A phenylalanine on a β-strand marked the binding site on general secretion pathway protein GspB, offering a nanobody both an aromatic ring to lean on and a backbone to pair with. All structures described here were modeled, and every effect on binding should be read as a prediction drawn from them, not a measurement.

Target sequence: AGAAPAAATAGAAAAPAAAAESNLKLMWELPLATRRSLPELKLSMHVFATQPDQRFVIINGERRAEGDEFEGLKLIEIRSDGVVLEYEGARFLYPRGGR

Starting nanobody: QVQLVESGGGLVQAGGSLRLSCAASGLTSDTYAVAWFRRAPGKEREFVAAILLFYGDTYYADSVKGRFTISRDHAKNTVSLQMNSLRPEDTAVYYCAATEFGSYADVGDEEDYDYWGQGTRVTVSA

Co-folded model of the target and the binder:
């Protein structure tokens, strides 16, 4: 029964991230010092599914899932509109399509 | 071009089992998702199960989890749906669908699937 909308879960809205989640920053909205230390991110594959534990992405050539940590980042959530990452305590949305 | 042919539909009593097969031709690589969707009388088509050919990941609608198993036979280029513990509400036309995924796929969204078979009818009697 994946029919219940996952959009009701905290921090994961069904609406576009910018419109529905005002406290979730885009990558360019992070402090400059944080942005300078942030590793380069290349999203090359994004598989979405109703069950969160079945979602995955390919970032920097490696398969990654919710809860994974890499290069100082934590992957918080894979959404249909992008990937929520945490870096140095700040959460941000990396949008689908990379911008 | 990609062609999908379903087989294995039929009439079965509740509690029984049935195995559907989808013969897929024209796939140029393993970068396809193959899924089963179904349409019950008077209802919209709904997702049943999917498999990512290259990655091997499988996905199921909650209504069929634990009863249905999707699998791939590399040697025969077929994707099968083993349906156990069938219920009358499983009565539907079952469709095989495929899409070659690029940078994004929502495996349960029928609009992401480009290729469709003609369907095979499954009837589960009480």
């Amino acid at each position: 029964a994946g029919a219940a909308p996952a959009a009701a879960t905290a921090g994961a809205a069904a609406a576009p991230a910018a419109a529905a989640e005002s406290n979730l920053k885009l990558m360019w909205e992070l402090p400059l010092a944080t942005r300078r230390s942030l590793p380069e991110l290349k999203l090359s594959m994004h598989v979405f599914a109703t069950q969160p534990d079945q979602r995955f992405v390919i970032i920097n050539g490696e398969r990654r899932a919710e809860g994974d940590e890499f290069e100082g980042l934590k992957l918080i959530e894979i959404r249909s509109d992008g990937v929520v990452l945490e870096y140095e305590g700040a959460r941000f949305l990396y949008p689908r399509g990379g911008r | 071009q990609v062609q999908l042919v379903e087989s294995g539909g039929g009439l079965v009593q509740a509690g029984g089992s049935l195995r559907l097969s989808c013969a897929a031709s024209g796939l140029t690589s393993d970068t396809y998702a193959v899924a089963w969707f179904r349409r019950a009388p008077g209802k919209e088509r709904e997702f049943v199960a999917a498999i990512l050919l290259f990655y091997g990941d499988t996905y199921y609608a909650d209504s069929v989890k634990g009863r249905f198993t999707i699998s791939r036979d590399h040697a025969k280029n077929t994707v099968s749906l083993q349906m156990n513990s069938l219920r009358p509400e499983d009565t539907a036309v079952y469709y095989c669908a495929a899409t070659e995924f690029g940078s994004y796929a929502d495996v349960g969204d029928e609009e992401d699937y480009d290729y469709w078979g003609q369907g095979t009818r499954v009837t589960v009697s009480a």

The nanobody's CDR3 loop paired with the strand bearing target His46 and Phe48, while its CDR2 loop lay over target Val47, Ala49, Gln54, Phe56 and Arg63. Every replacement was made in the binder, and each variant was built from and compared with the best design so far.

## Variant 1: positions 59 and 104

Leucine in place of Tyr59 was combined with threonine in place of Tyr104. Tyr59 had rested on target Ala49 and Gln54, hydrogen bonding to the latter's backbone, while Tyr104 had lain against target His46, Phe48, Ser80 and Arg96, hydrogen bonding to the arginine. Computed binding went down sharply. No reliable complex was obtained, and the loss could not be apportioned between the replacements.

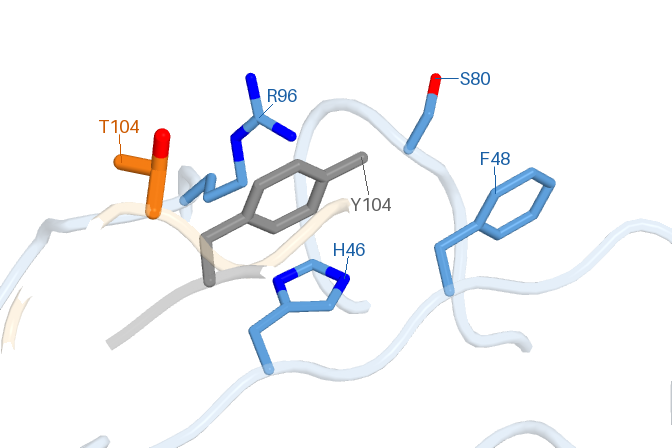
Threonine (orange) in place of Tyr104 (gray), with target His46, Phe48, Ser80 and Arg96 in blue. Dashes in these pictures mark polar contacts in a single prediction; the discussion ignores those that don't recur across predictions.

## Variant 2: position 103

Tyrosine was put in place of Ser103, whose backbone paired with that of target His46. Predicted binding was essentially unchanged, and serine stayed. The tyrosine kept the pairing, reached target Leu43, Arg96 and Gly97, and hydrogen bonded to the Gly97 backbone, so wider contact alone brought no advantage.

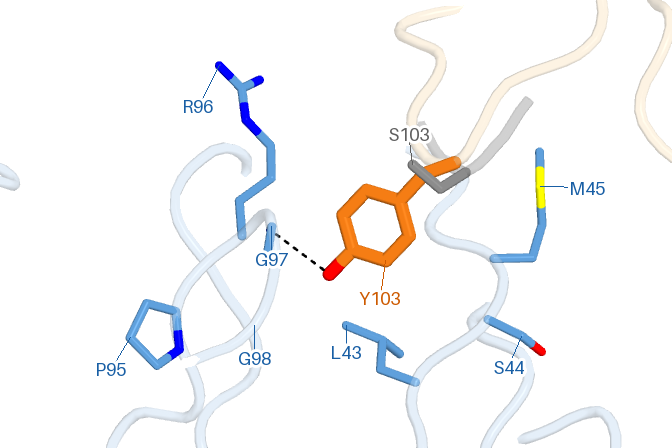
Tyrosine in place of Ser103, with target Leu43, Arg96 and Gly97.

## Variant 3: position 104

Asparagine in place of Tyr104 removed the ring that lay against target His46 and Phe48. The variant was inferior by the score and could not be placed with confidence. A short amide probably could not cover the same aromatic surface.

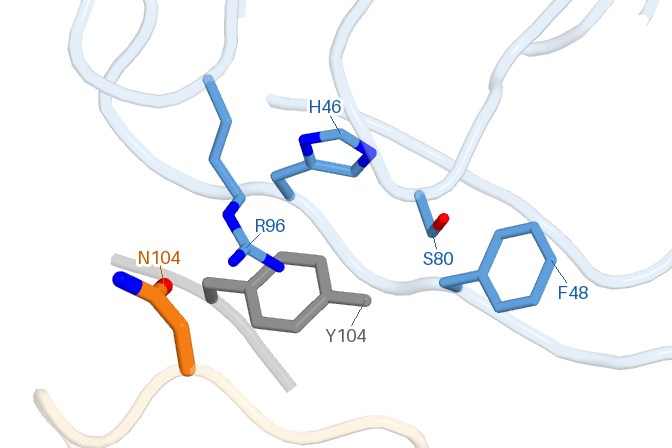
Asparagine in place of Tyr104, overlaid on the earlier pose, with target His46, Phe48, Ser80 and Arg96.

## Variant 4: position 104

Serine in place of Tyr104 offered a hydroxyl without a ring, where the tyrosine had hydrogen bonded to target Arg96. Predicted binding was reduced. The docking was uncertain, but the result suggested that a hydroxyl so close to the backbone was no substitute.

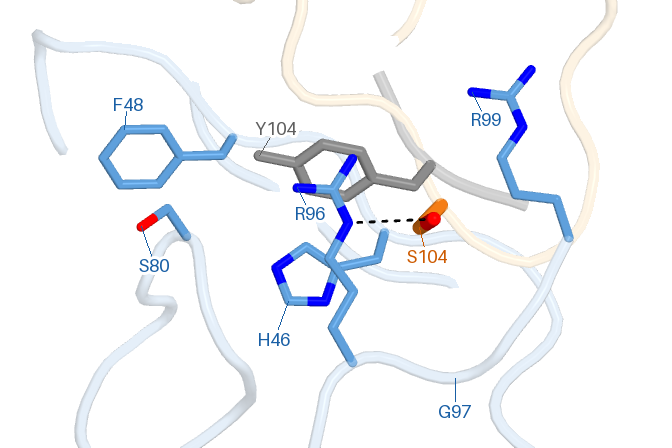
Serine in place of Tyr104, with target His46, Phe48, Ser80 and Arg96.

## Variant 5: position 104

Glutamine in place of Tyr104 brought a flexible polar chain to the same target patch around His46 and Arg96. By the model, this variant was less likely to bind, and its position was unresolved. Greater reach than asparagine apparently did not make up for the missing ring.

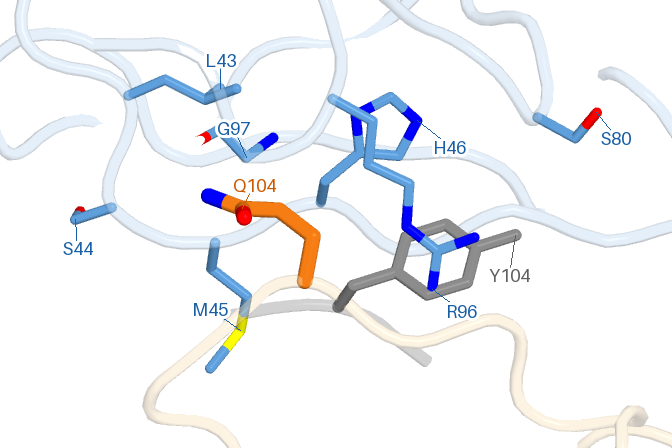
Glutamine in place of Tyr104, with target His46, Ser80 and Arg96.

## Variant 6: positions 59 and 102

Tryptophan in place of Tyr59, the partner of target Ala49 and Gln54, came with valine in place of Gly102, which grazed target Ser44 and Met45. Computed binding went down. Either larger side chain may have fitted poorly, but there was no dependable structure to distinguish their effects.

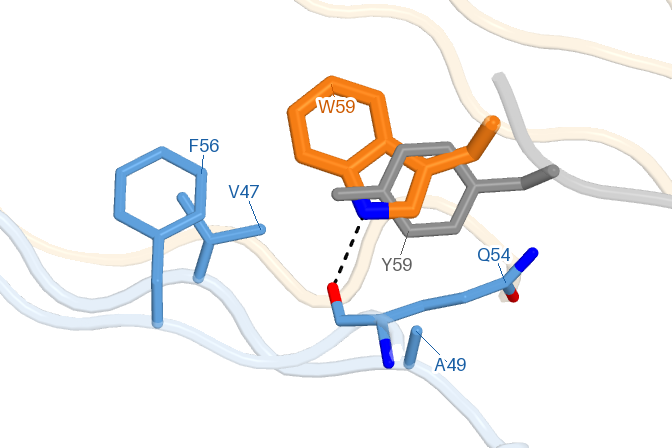
Tryptophan in place of Tyr59, with target Val47, Ala49, Gln54 and Phe56.

## Variant 7: position 106

Leucine was tested in place of Asp106, which leaned on target Phe48. The replacement was predicted to be harmful and gave no trustworthy complex. Although leucine generally suits an aromatic neighbor, aspartate may have been better at facing solvent or supporting the loop.

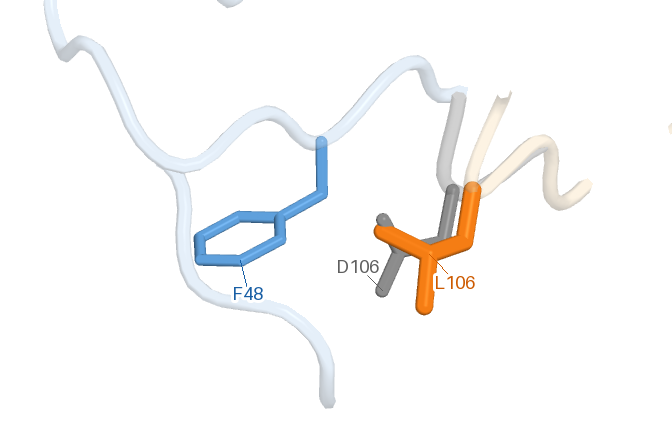
Leucine in place of Asp106, with target Phe48.

## Variant 8: position 102

Proline in place of Gly102 altered a residue that only brushed target Ser44 and Met45. Predicted binding was improved, and this variant succeeded the start as the best design so far. Proline touched the target just as lightly, but binder Tyr55 gained contact with target Met45, and binder Phe101 with target Val47. The benefit was probably indirect, through the shape of this particular loop.

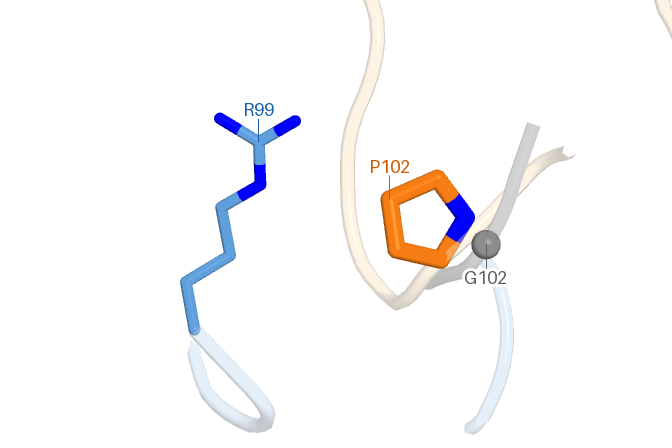
Proline in place of Gly102, with target Arg99.

## Variant 9: position 105

Phenylalanine was introduced in place of Ala105, whose backbone hydrogen bonded to those of target His46 and Phe48. The variant was superior by the score and was carried forward. The pairing persisted, while binder Tyr55, Phe101 and Val107 lost contact with target Arg63, Val47 and Ala49, respectively. These contacts did not explain the gain.

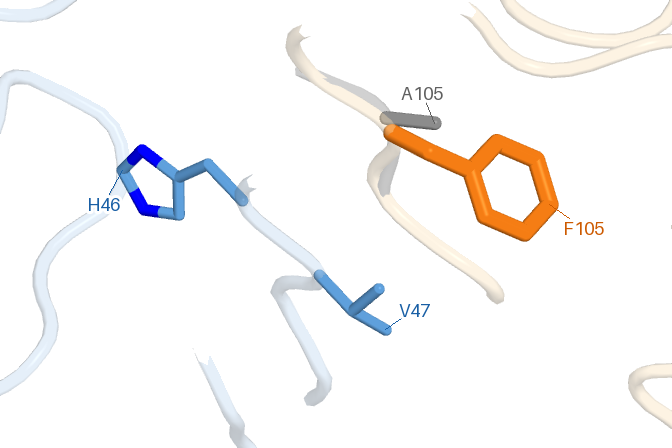
Phenylalanine in place of Ala105, with target His46 and Val47.

## Variant 10: positions 59 and 106

Histidine in place of Tyr59, which met target Ala49 and Gln54, accompanied methionine in place of Asp106, which met target Phe48. Predicted binding was greatly reduced. Methionine still touched Phe48, and binder Tyr104 recovered a hydrogen bond to target Arg96, but histidine lost both the Ala49 contact and the bond to the Gln54 backbone. Its shorter reach was a plausible cause, though methionine may have contributed.

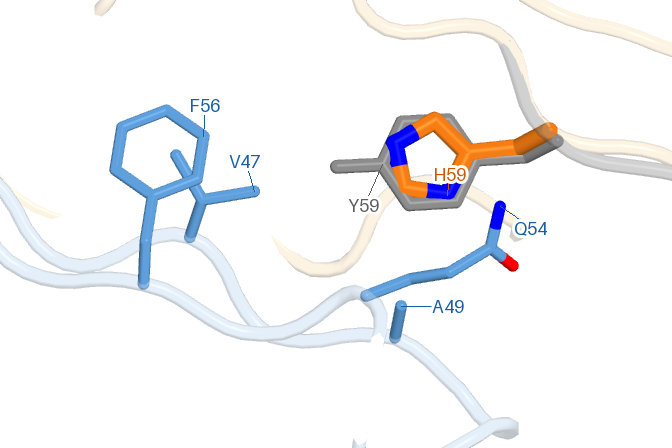
Histidine in place of Tyr59, with target Val47, Ala49, Gln54 and Phe56.

## Variant 11: positions 52 and 105

Threonine in place of Leu52, which covered target Val47 and Phe56, was joined by serine in place of Phe105, which paired with the target strand. The model made this variant far less likely to bind and left its placement in doubt. Both replacements removed hydrophobic bulk, and either could have been responsible.

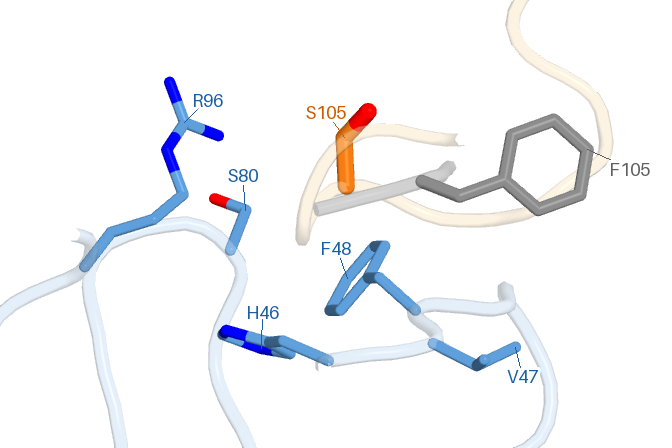
Serine in place of Phe105, overlaid on the earlier pose, with target His46, Val47 and Phe48.

## Variant 12: positions 101 and 103

This variant had leucine in place of Phe101, which sat on target Met45, and glycine in place of Ser103, the backbone partner of target His46. Computed binding went up, and both replacements were kept. Each new residue preserved its predecessor's contact. Smaller side chains may have let the loop settle more easily, but neither replacement was tested alone.

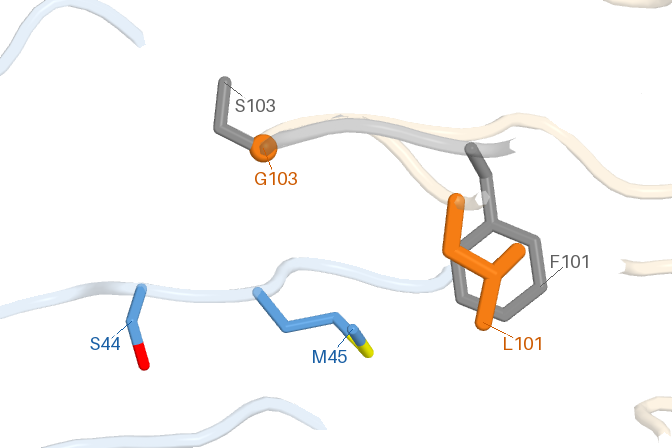
Leucine in place of Phe101 and glycine in place of Ser103, with target Ser44 and Met45.

## Variant 13: positions 104 and 106

Glutamate in place of Tyr104 and threonine in place of Asp106 changed residues that both touched target Phe48. The variant was far inferior by the score. Glutamate contacted target His46 and Arg96 and made hydrogen bonds with Arg96 and Gly97, but no longer reached Phe48 or Ser80. Threonine stayed on Phe48, and binder Pro102 and Phe105 gained packing on target Met45 and Val47, respectively. The lost ring was the likelier cause, given the single replacements at 104.

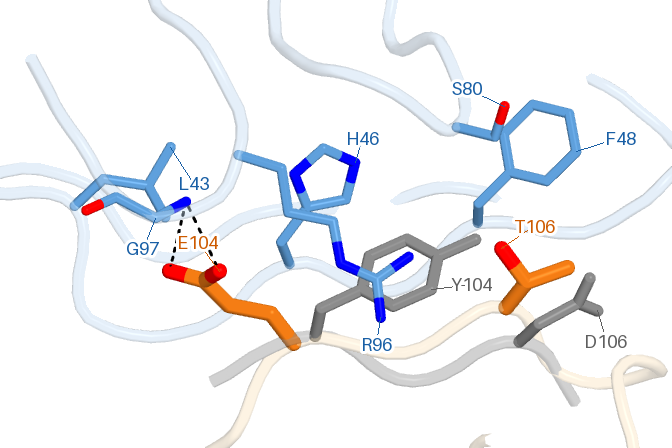
Glutamate in place of Tyr104 and threonine in place of Asp106, with target His46, Phe48, Ser80 and Arg96.

## Variant 14: positions 52 and 104

Isoleucine in place of Leu52, beside target Val47 and Phe56, was paired with arginine in place of Tyr104, beside target His46, Phe48, Ser80 and Arg96. The combination was predicted to be very harmful. Isoleucine retained the leucine's contacts, whereas arginine gave up Phe48 and Ser80 and bonded to the backbones of target Leu43 and Gly97. New hydrogen bonds again seemed a poor exchange for aromatic packing, although a cost from isoleucine could not be excluded.

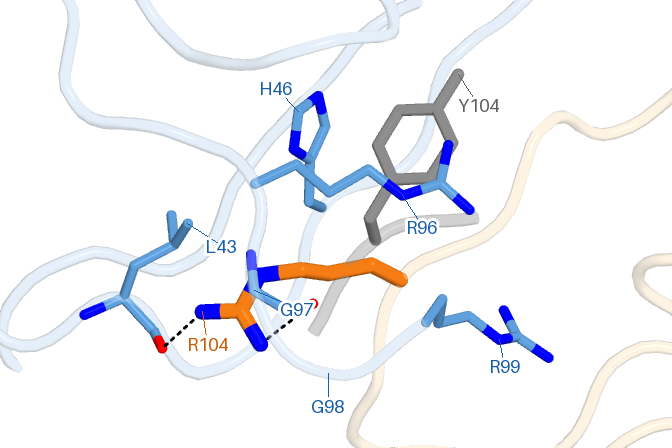
Arginine in place of Tyr104, with the old binder overlaid on the new pose and target Leu43, His46, Arg96 and Gly97 shown.

## Variant 15: position 55

Phenylalanine in place of Tyr55 removed the hydroxyl from a ring lying on target Met45 and Phe56. It was predicted to be harmless but offered no clear gain, and tyrosine was retained. The ring kept its partners and also met target Ile58 and Arg63, suggesting that the hydroxyl was dispensable.

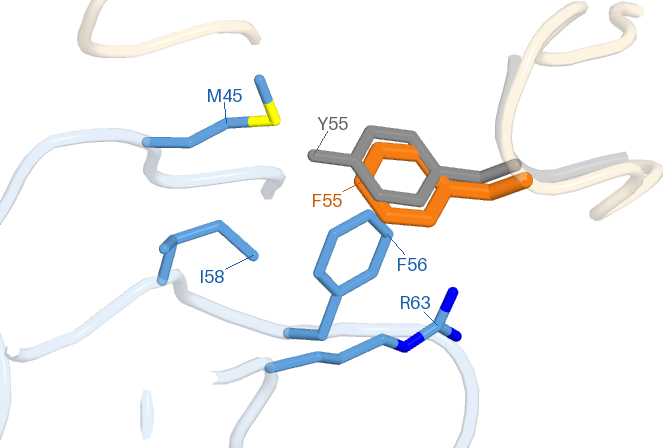
Phenylalanine in place of Tyr55, with target Met45, Phe56, Ile58 and Arg63.

## Variant 16: positions 57 and 104

Lysine in place of Asp57, the salt-bridge partner of target Arg63, came with histidine in place of Tyr104, which lay on target His46 and Phe48. Computed binding went down steeply, and no convincing arrangement emerged. Lysine would be expected to repel Arg63, and histidine to cover less surface than tyrosine, but the effects were not separated.

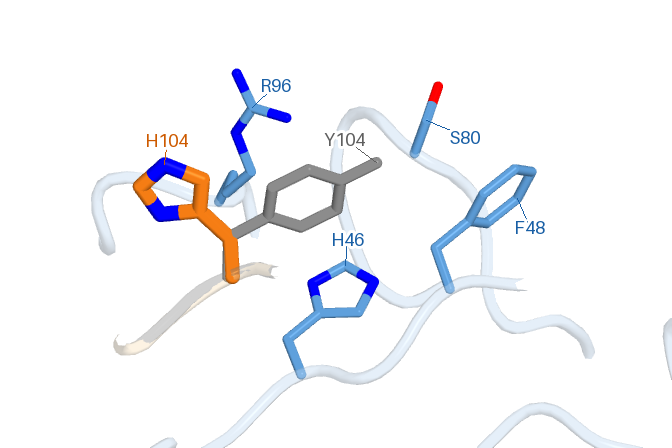
Histidine in place of Tyr104, overlaid on the earlier pose, with target His46, Phe48, Ser80 and Arg96.

## Variant 17: position 102

Glycine in place of Pro102, which skimmed target Met45, restored the starting residue. The replacement was predicted to be helpful and was kept. Glycine itself made little contact, but binder Gly103 gained a backbone hydrogen bond with target Ser44. Since proline had been preferred before positions 101, 103 and 105 changed, the better residue here probably depended on its neighbors.

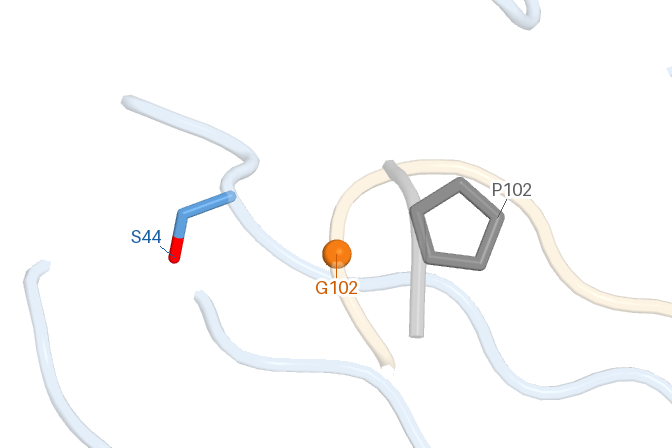
Glycine in place of Pro102, with target Ser44.

## What the predictions favored

Variant 17 was the best design overall, far superior to the start by the score and with a confidently modeled interface. It carried leucine in place of Phe101, glycine in place of Ser103 and phenylalanine in place of Ala105.

Final nanobody: QVQLVESGGGLVQAGGSLRLSCAASGLTSDTYAVAWFRRAPGKEREFVAAILLFYGDTYYADSVKGRFTISRDHAKNTVSLQMNSLRPEDTAVYYCAATELGGYFDVGDEEDYDYWGQGTRVTVSA

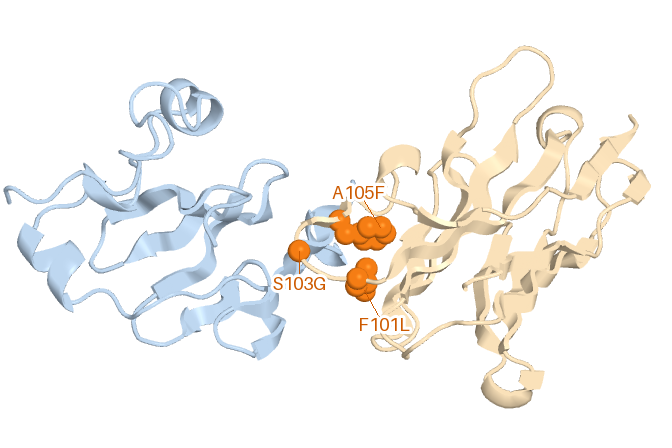
The final complex, with the target pale blue, the binder pale orange and side chains that differ from the start as orange spheres.

The predictions favored a binder whose residues 103, 105 and 107 paired backbone to backbone with the target strand at Ser44, His46 and Phe48. On that framework they preferred binder Tyr104 across target His46, Phe48, Ser80 and Arg96, with phenylalanine at 105 and aspartate at 106. Binder Leu101 on target Met45, followed by glycines at 102 and 103, was the best combination tried.

In CDR2, they favored keeping Leu52 against target Phe56, tyrosine or phenylalanine at 55 over target Met45 and Phe56, acidic Asp57 opposite target Arg63, and Thr58 and Tyr59 hydrogen bonded to target Gln54. The evidence for 52, 57 and 59 came only from paired replacements, and 58 was never varied. The changes to avoid were polar or charged substitutes for Tyr104, leucine at 106 and, less certainly, a positive charge at 57 or the loss of tyrosine at 59.